Side-chain swaps in a minibinder against a bacterial thioesterase

Target, a bacterial thioesterase: MDVMEQKLAVRWADLDPNGHVRHSIYYDYGAQVRINCLQQAGFGIDWMTRHGVGPVLFREEARFFHELHLGDELLIDMCLSGLSADHRKWSMRHHIRRGGKTCATLDLDGAWLDLKQRRIVPPPAGLLERFAAFPRSEDFRVI

Starting binder, 80 residues: SNFSPAYSAEKELDDGTRVRITLYVNNDPDDDIKMILDINVYYPDGSKSITLYFKREGSSDDENKKRFKKALKDADDILR

In silico complex, binder last:
């Protein structure tokens, strides 16, 4: 698995009245990167619909170091920071960077949900293998 | 979604770090998320963090109160 990064530009619609990116938008940037990475890996929305499985979040933590402004060009990465033994629960991290500087970080805890039964389940075998191959953080741990 | 604050507190830690904790309950029966625990931390250097915990199962007021009290107690460990 190569380094998973996505380029994103701050848009006018992302701003609050003070000209800063609204805090809620940072989470949306992370979500876009996660779904794009899954789509590129072959496990996008169509796949999730066919298999009746989808991700759910239990925790999102954002740390804010530098404000983002209109026209900023961002590079946003994704890595696993944790997996349970059967991969049903996972943790991910994003760095939101501008010009090599980390402006914010996102840390997330989530799980795979069986959409019909509404239970946390291990992902199907194909996803399990591909997900396990995603880049890992230096501090990755079994959770 | 129709979130209302059920519990809220602020505290200042020994190094000047400020913490605001709010537990929201969702009054919208059709929404998947039933409760959000929102923790805002403001550090002396001007940086901050926002942590959200989501619960998708209904919980009693007693369970929510216990969760809030635990978060408030755990706030003392943010500096560790």
């Amino acid at each position: 698995m190569d380094v998973m990064e996505q380029k994103l530009a701050v848009r006018w619609a992302d701003l609050d009245p003070n000209g800063h990116v609204r805090h809620s938008i940072y989470y949306d940037y992370g979500a876009q990167v996660r779904i794009n990475c899954l789509q590129q890996a072959g496990f996008g929305i169509d796949w999730m619909t066919r298999h009746g499985v989808g991700p759910v979040l239990f925790r999102e933590e954002a740390r804010f170091f530098h404000e983002l402004h209109l026209g900023d060009e961002l590079l946003i990465d994704m890595c696993l920071s944790g997996l349970s033994a059967d991969h049903r629960k996972w943790s991910m991290r994003h760095h939101i960077r501008r010009g090599g500087k980390t402006c914010a970080t996102l840390d997330l805890d989530g799980a795979w949900l069986d959409l019909k039964q509404r239970r946390i389940v291990p992902p199907p075998a194909g996803l399990l293998e591909r997900f396990a191959a995603f880049p890992r953080s230096e501090d990755f741990r079994v959770i | 979604s129709n979130f209302s604050p059920a519990y809220s507190a602020e505290k200042e830690l020994d190094d000047g770090t400020r913490v605001r904790i709010t537990l929201y309950v969702n009054n919208d029966p059709d929404d998947d998320i039933k409760m959000i625990l929102d923790i805002n931390v403001y550090y002396p250097d001007g940086s901050k963090s926002i942590t959200l915990y989501f619960k998708r199962e209904g919980s009693s007021d007693d369970e929510n109160k216990k969760r809030f009290k635990k978060a408030l107690k755990d706030a003392d460990d943010i500096l560790r």

Every structure, and every gain, loss or tie in binding, was computed rather than measured.

Thr51Arg, in the binder's fourth strand, left it a weaker binder than the starting design by prediction. Threonine had rested against target Arg59 and Glu61. Arginine formed a salt bridge with Glu61, but gave up the Arg59 contact and brought its positive charge close to target Arg63, which may have outweighed the new pairing. The starting design remained the reference.

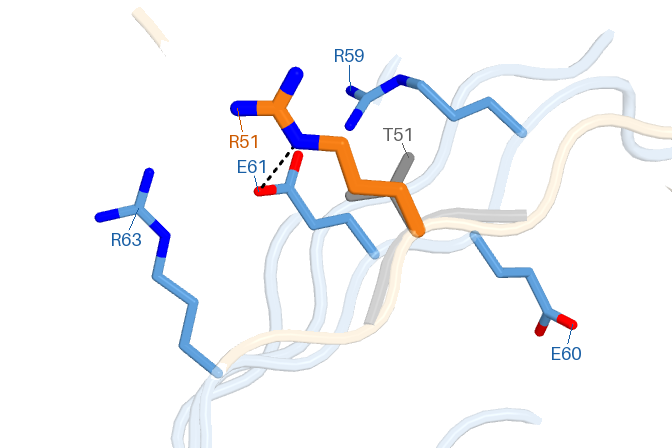
Thr51Arg beside target Arg59, Glu60, Glu61 and Arg63, with the old side chain in gray, the new one in orange and target residues in blue. Each close-up shows one of several predicted models, with close polar atoms joined by dashes; the discussion ignores those that don't recur across predictions.

Ser49Gln, on the same strand, was predicted to be favorable. Serine had touched only target Arg63. The longer glutamine lay against both Glu61 and Arg63 and hydrogen-bonded to Arg63, while binder Thr51 gained a hydrogen bond to target Glu61. A neutral amide can donate and accept hydrogen bonds, which probably suited these neighboring opposite charges. This variant became the reference.

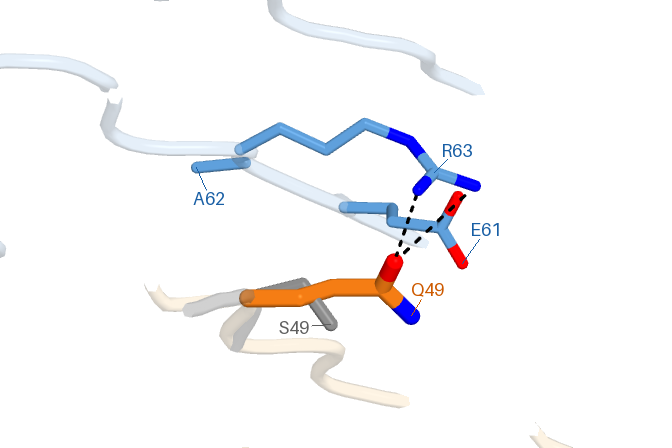
Ser49Gln with target Glu61, Ala62 and Arg63.

Ile50Leu pushed predicted binding downward. Both residues sat against target His23 and Phe64, and both made backbone hydrogen bonds to target Tyr27 and Ala62, so the contacts did not explain the loss. Isoleucine branches at its beta carbon and favors strand conformations more than leucine does, which may have mattered. Ile50 stayed.

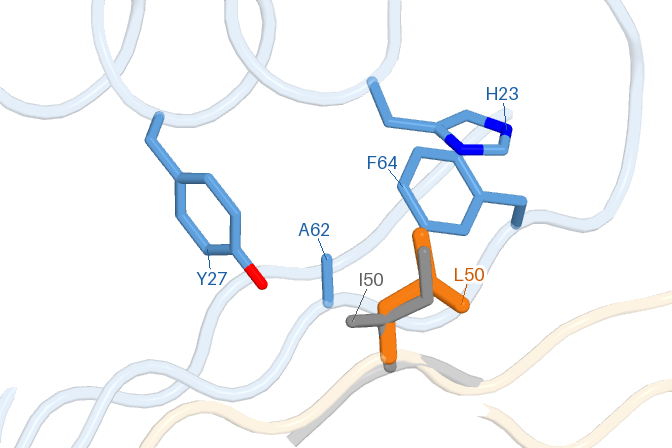
Ile50Leu with target His23, Tyr27, Ala62 and Phe64.

For Lys48Met, also in the fourth strand, the predicted change in binding was about nil. Methionine lost lysine's hydrogen bond to target His23 but still leaned on His23 and Phe64 and kept the backbone pairing with Phe64. That hydrogen bond therefore seemed dispensable. The reference kept Lys48.

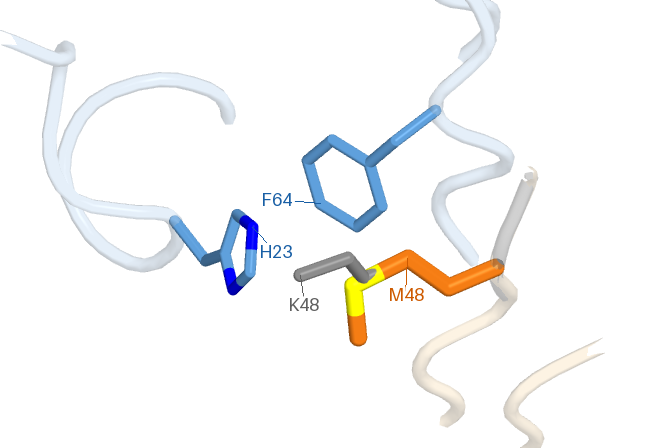
Lys48Met with target His23 and Phe64.

Introduced into the reference, Val41Arg produced no net change in modelled binding. The position lay in the binder's third strand, and neither residue made lasting contact with the target, so the added charge presumably had nothing to act on. The swap was not kept.

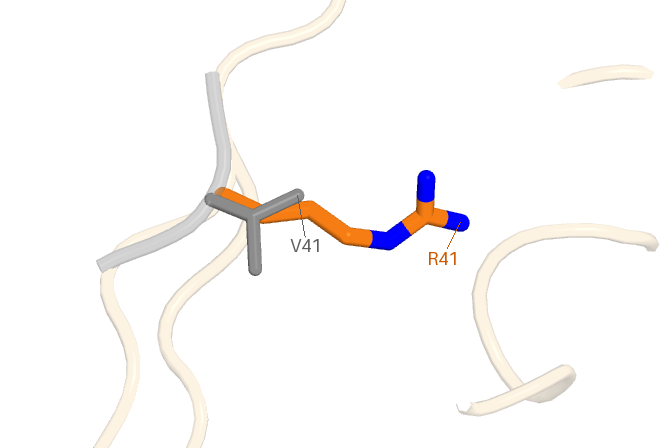
Val41Arg, with no target residue close enough to be drawn.

The variant combining Leu52Glu and Arg56Val, both in the fourth strand, was expected to bind less tightly than the reference. Glu52 kept the backbone pairing with target Glu60, but lost leucine's contact with target Tyr27 and placed a negative charge near Glu60's own. At binder position 56, arginine had lain against target Val56 and hydrogen-bonded to the backbone of Leu57, whereas valine only grazed target Val56. Either swap could have been responsible, and both were dropped.

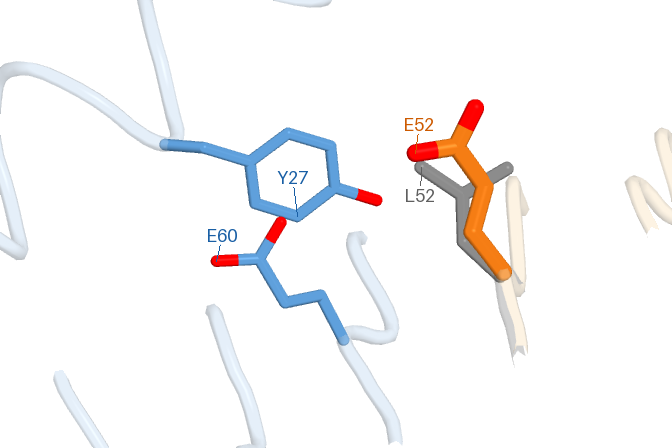
Leu52Glu with target Tyr27 and Glu60.

Lys48Met together with Phe54Tyr made a stronger predicted binder. Met48 behaved as before. Further along the strand, Tyr54 kept phenylalanine's contacts with target Leu57, Phe58 and Glu60 and its backbone pairing with Phe58, lost touch with Arg59, and added a hydrogen bond to Glu60. Since Lys48Met alone had been neutral, the gain probably came from tyrosine, whose hydroxyl offered the acid a partner without sacrificing the ring. Both swaps entered the reference.

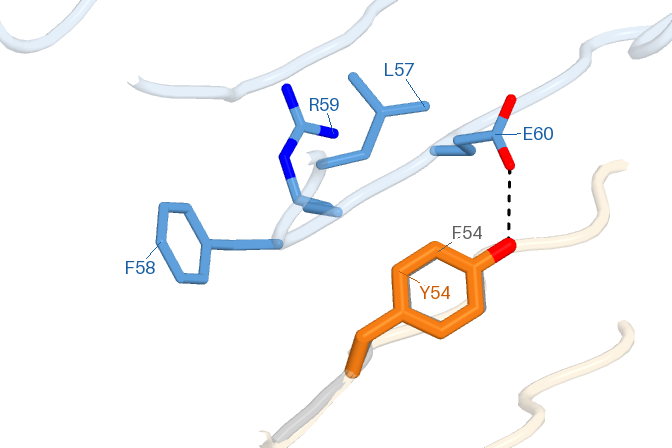
Phe54Tyr with target Leu57, Phe58, Arg59 and Glu60.

Arg56Tyr had no appreciable effect on predicted binding. Tyrosine preserved the hydrogen bond to the backbone of target Leu57, and exchanged arginine's contact with target Val56 for contacts with Leu57 and Phe58. The trade appeared even, suggesting that a positive charge was not needed here. Arg56 stayed.

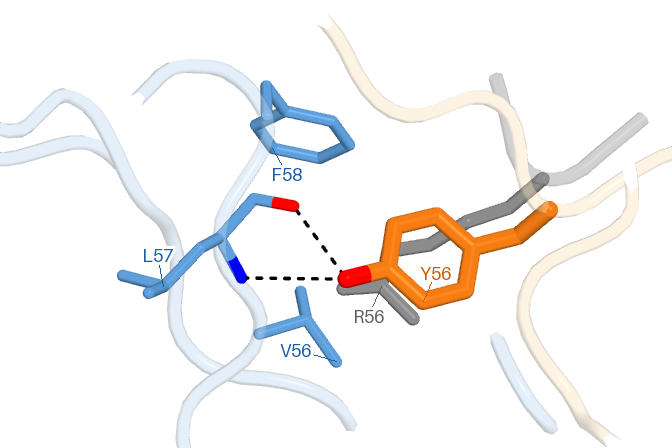
Arg56Tyr with target Val56, Leu57 and Phe58.

Leu52Ile moved predicted binding down. Like leucine, isoleucine touched target Tyr27 and paired through its backbone with target Glu60, so the contacts offered no explanation. Its different branching may have fitted the Tyr27 ring less well, and a liking for strands was evidently not enough. Leu52 was retained.

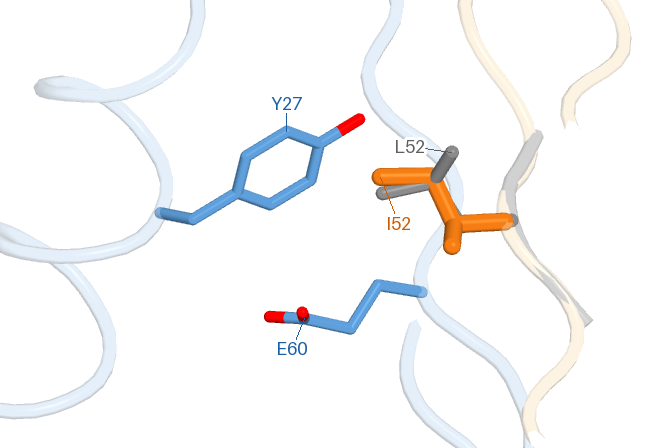
Leu52Ile with target Tyr27 and Glu60.

For Asp32Glu with Tyr54Asn, the computed change in binding was a decrease. In a binder loop, Glu32 made the same salt bridge to target Arg118 as aspartate had. Asn54 still touched and paired with target Phe58 and found a hydrogen bond to the Leu57 backbone, but lost the ring's packing against Leu57 and Glu60 and the hydrogen bond to Glu60. That made position 54 the likelier cause, though the swaps were not separated. Neither was kept.

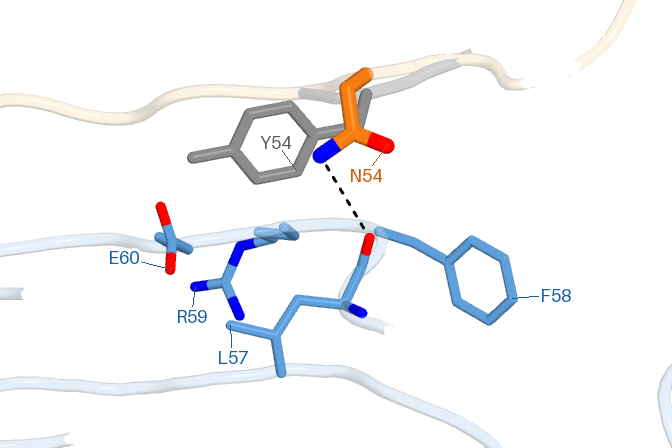
Tyr54Asn with target Leu57, Phe58, Arg59 and Glu60.

Placed in the loop after the reference's fourth strand, Ser59Ile produced a predicted gain in binding. Serine had made no persistent contact, whereas isoleucine settled against target Leu113 and Ile120. Elsewhere, binder Tyr54 touched target Arg59, binder Arg56 reached target Phe58, and binder Asp61 formed a salt bridge with target Lys89. Covering a hydrophobic patch plausibly anchored the loop and drew its neighbors in. This variant became the reference.

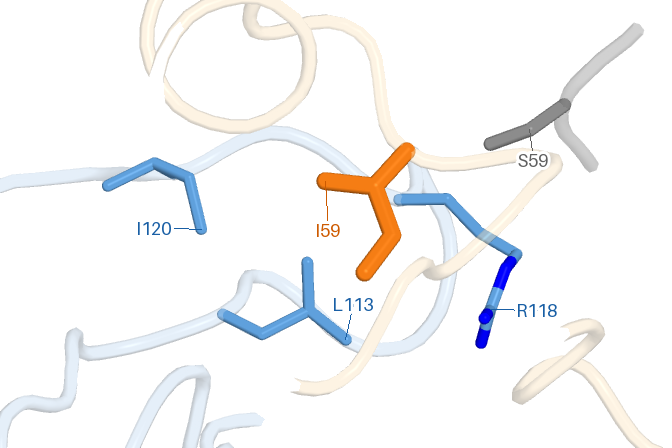
Ser59Ile with target Leu113, Arg118 and Ile120, the old binder laid onto the new pose.

On its own, Met48Ile was expected to bind about as tightly as the reference. Isoleucine held on to target Phe64 through both side chain and backbone but no longer reached His23. Binder Ser47 and Thr51 picked up contacts with target Phe65 and Arg59, respectively, while binder Arg67 came near the like charge of target Arg59. These shifts may have cancelled out. Met48 stayed.

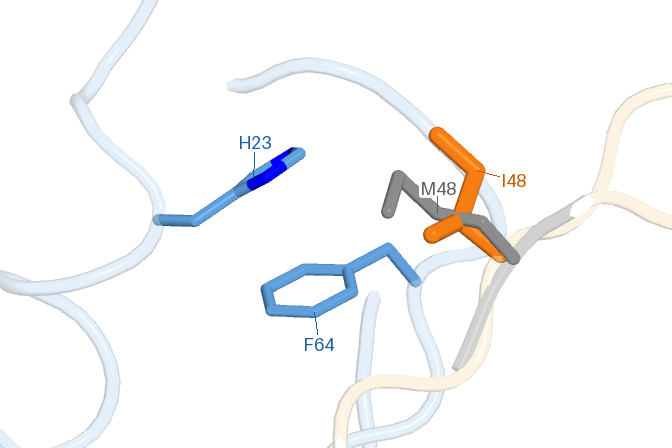
Met48Ile with target His23 and Phe64.

Tyr54Asp left a far weaker binder in the prediction. Tyrosine had spanned target Leu57 to Glu60, while aspartate kept no stable contact, and the binder shifted on the target. Binder Met48 moved from target His23 and Phe64 to Glu61 and Arg63, and binder Ser47 took over the backbone pairing with Phe64, suggesting that the strand had slipped out of register. Removing the ring and introducing an acid near target Glu60 probably both contributed. The swap was discarded.

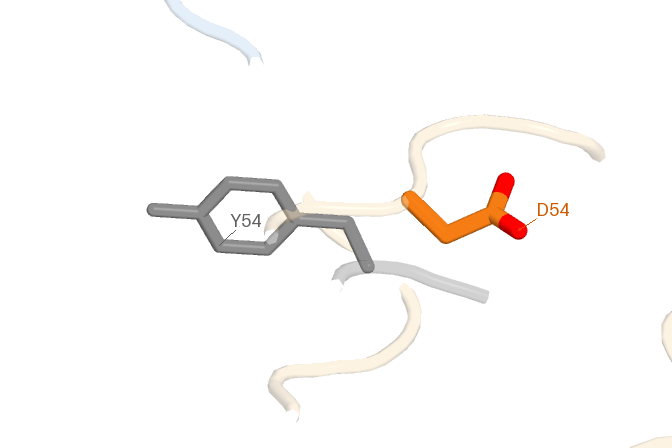
Tyr54Asp, with the old binder laid onto the new pose and no target residue close enough to be drawn.

Leu52Asp paired with Tyr53Leu, its neighbor in the strand, was computed to be unfavorable. Asp52 kept the backbone pairing with target Glu60 and replaced leucine's packing against target Tyr27 with a hydrogen bond, while Leu53 touched target Arg59 as tyrosine had. Binder Thr51 gained contact with that arginine, but binder Gln49, Ile50 and Ile59 lost links to target Glu61, Tyr27 and Leu113, respectively. A polar bond may have been a poor substitute for leucine's fit, though Tyr53Leu could not be cleared. Both were dropped.

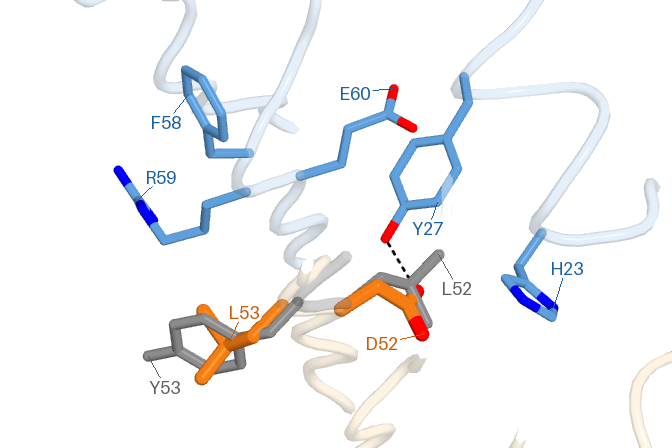
Leu52Asp and Tyr53Leu with target His23, Tyr27, Phe58, Arg59 and Glu60.

Arg56Ile pushed predicted binding neither up nor down. Isoleucine kept the contact with target Phe58 but lost target Val56 and the hydrogen bond to the Leu57 backbone. Binder Arg67 also left its salt bridge with target Asp109 and came to rest against Phe58. As with tyrosine, position 56 appeared tolerant. The reference was unchanged.

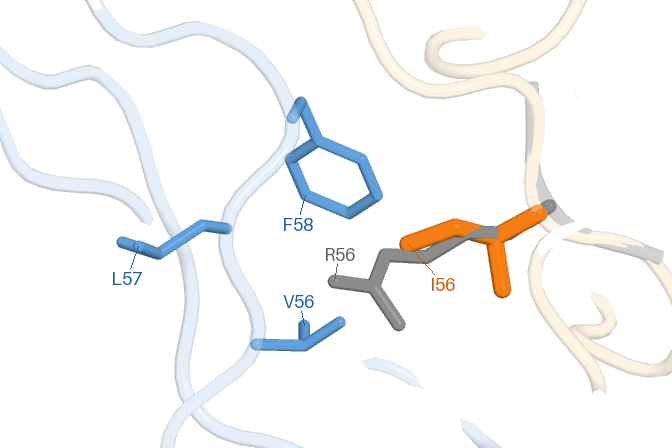
Arg56Ile with target Val56, Leu57 and Phe58.

For Asp61Tyr, in the same binder loop as Ile59, the modelled change in binding was negligible. Aspartate had formed a salt bridge with target Lys89 and touched Ile120. Tyrosine lay against both and against target Phe58, while binder Arg67 approached the positive charge of target Arg59. Broader packing seemed roughly to repay the lost salt bridge. Asp61 stayed.

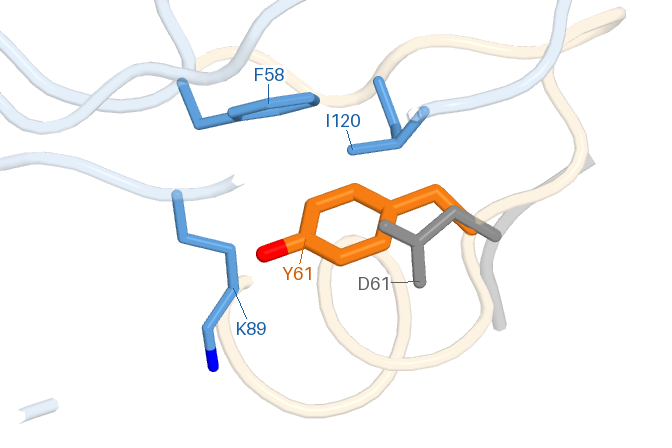
Asp61Tyr with target Phe58, Lys89 and Ile120.

Introduced into the reference, Gln49His produced a large predicted loss in binding. Glutamine had by now been hydrogen-bonding to both target Glu61 and Arg63. Histidine touched both but bonded only to Glu61, and binder Thr51 lost its own hydrogen bond to Glu61 while gaining contact with target Arg59. The stiffer ring probably could not sustain the network that the flexible amide had supported. Gln49 was retained.

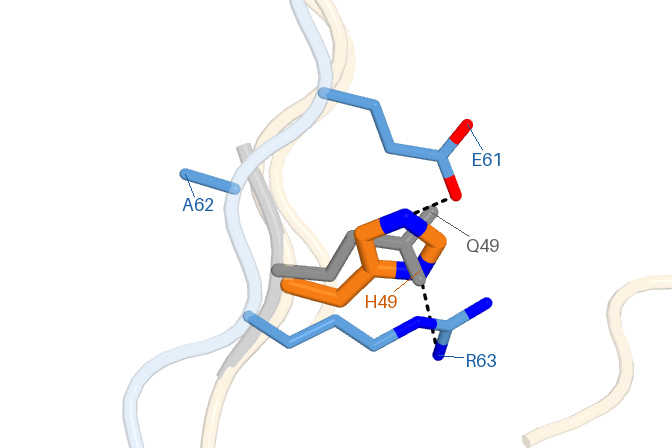
Gln49His with target Glu61, Ala62 and Arg63.

Taken alone, Thr51Val was expected to bind much less tightly than the reference. Valine has nearly threonine's shape and still touched target Glu61, but it had no hydroxyl to bond with the acid. Binder Tyr54, Arg56 and Ile59 also lost contact with target Arg59, Phe58 and Leu113, respectively. Together with the earlier arginine result, this suggested a need for a small, uncharged polar residue. Thr51 stayed.

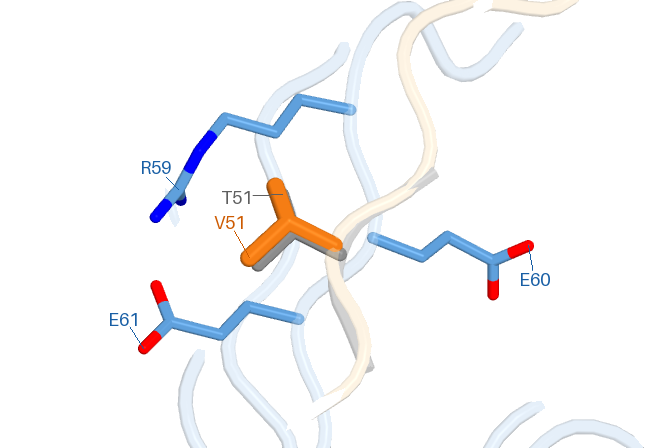
Thr51Val with target Arg59, Glu60 and Glu61.

Arg67Glu, in the binder's helix, gave a weaker predicted binder. Arginine had lain against target Asp109 in a salt bridge, whereas glutamate made no lasting contact, and binder Tyr54, Arg56 and Ile59 lost the same contacts as with Thr51Val. Because the bridge had disappeared without cost in the Arg56Ile variant, repulsion from Asp109 or loss of arginine's reach may have mattered more than the bridge itself. The swap was not kept.

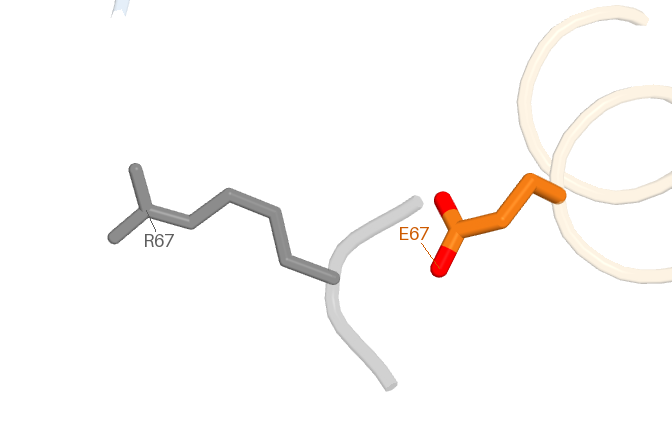
Arg67Glu, with the old binder laid onto the new pose and no target residue close enough to be drawn.

The best design overall carried Lys48Met, Ser49Gln, Phe54Tyr and Ser59Ile. It was predicted to bind far better than the starting design, with a confidently modelled interface.

Final binder: SNFSPAYSAEKELDDGTRVRITLYVNNDPDDDIKMILDINVYYPDGSMQITLYYKREGISDDENKKRFKKALKDADDILR

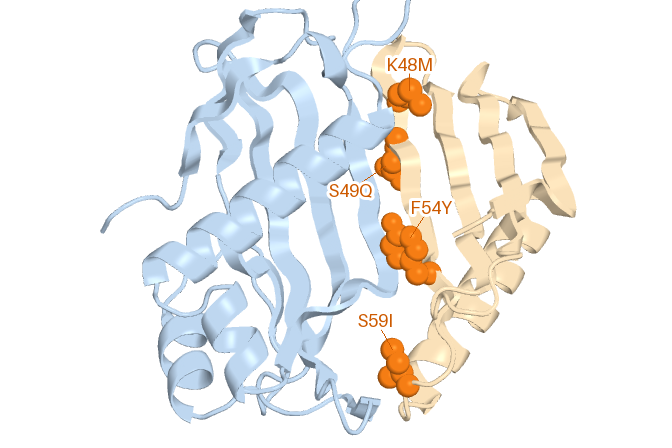
The whole final complex, with the target in pale blue, the binder in pale orange and the side chains that differ from the start as orange spheres.

For this target, the predictions favored a binder strand paired backbone to backbone with the target strand from Phe58 to Phe64, through binder positions 48, 50, 52 and 54. On one face, they preferred isoleucine at 50 against target His23 and Phe64, leucine at 52 against target Tyr27, and tyrosine at 54, with its ring by target Leu57 and Phe58 and its hydroxyl available to Glu60. On the other face, they preferred neutral hydrogen-bonding residues, glutamine at 49 and threonine at 51, for target Glu61 and Arg63.

Beyond the strand, the predictions favored a hydrophobic residue at binder position 59 to cover target Leu113 and Ile120, and arginine over glutamate at 67 near target Asp109. The final model also had salt bridges from binder Asp32 to target Arg118 and from binder Asp61 and Glu63 to target Lys89. Binder positions 41, 48, 56 and 61 tolerated the swaps tried singly. The computed results argued most strongly against aspartate at 54, histidine at 49 and valine at 51. They also discouraged arginine at 51, exchanging leucine and isoleucine at 50 or 52 and, less certainly because those swaps came in pairs, an acid at 52 or asparagine at 54.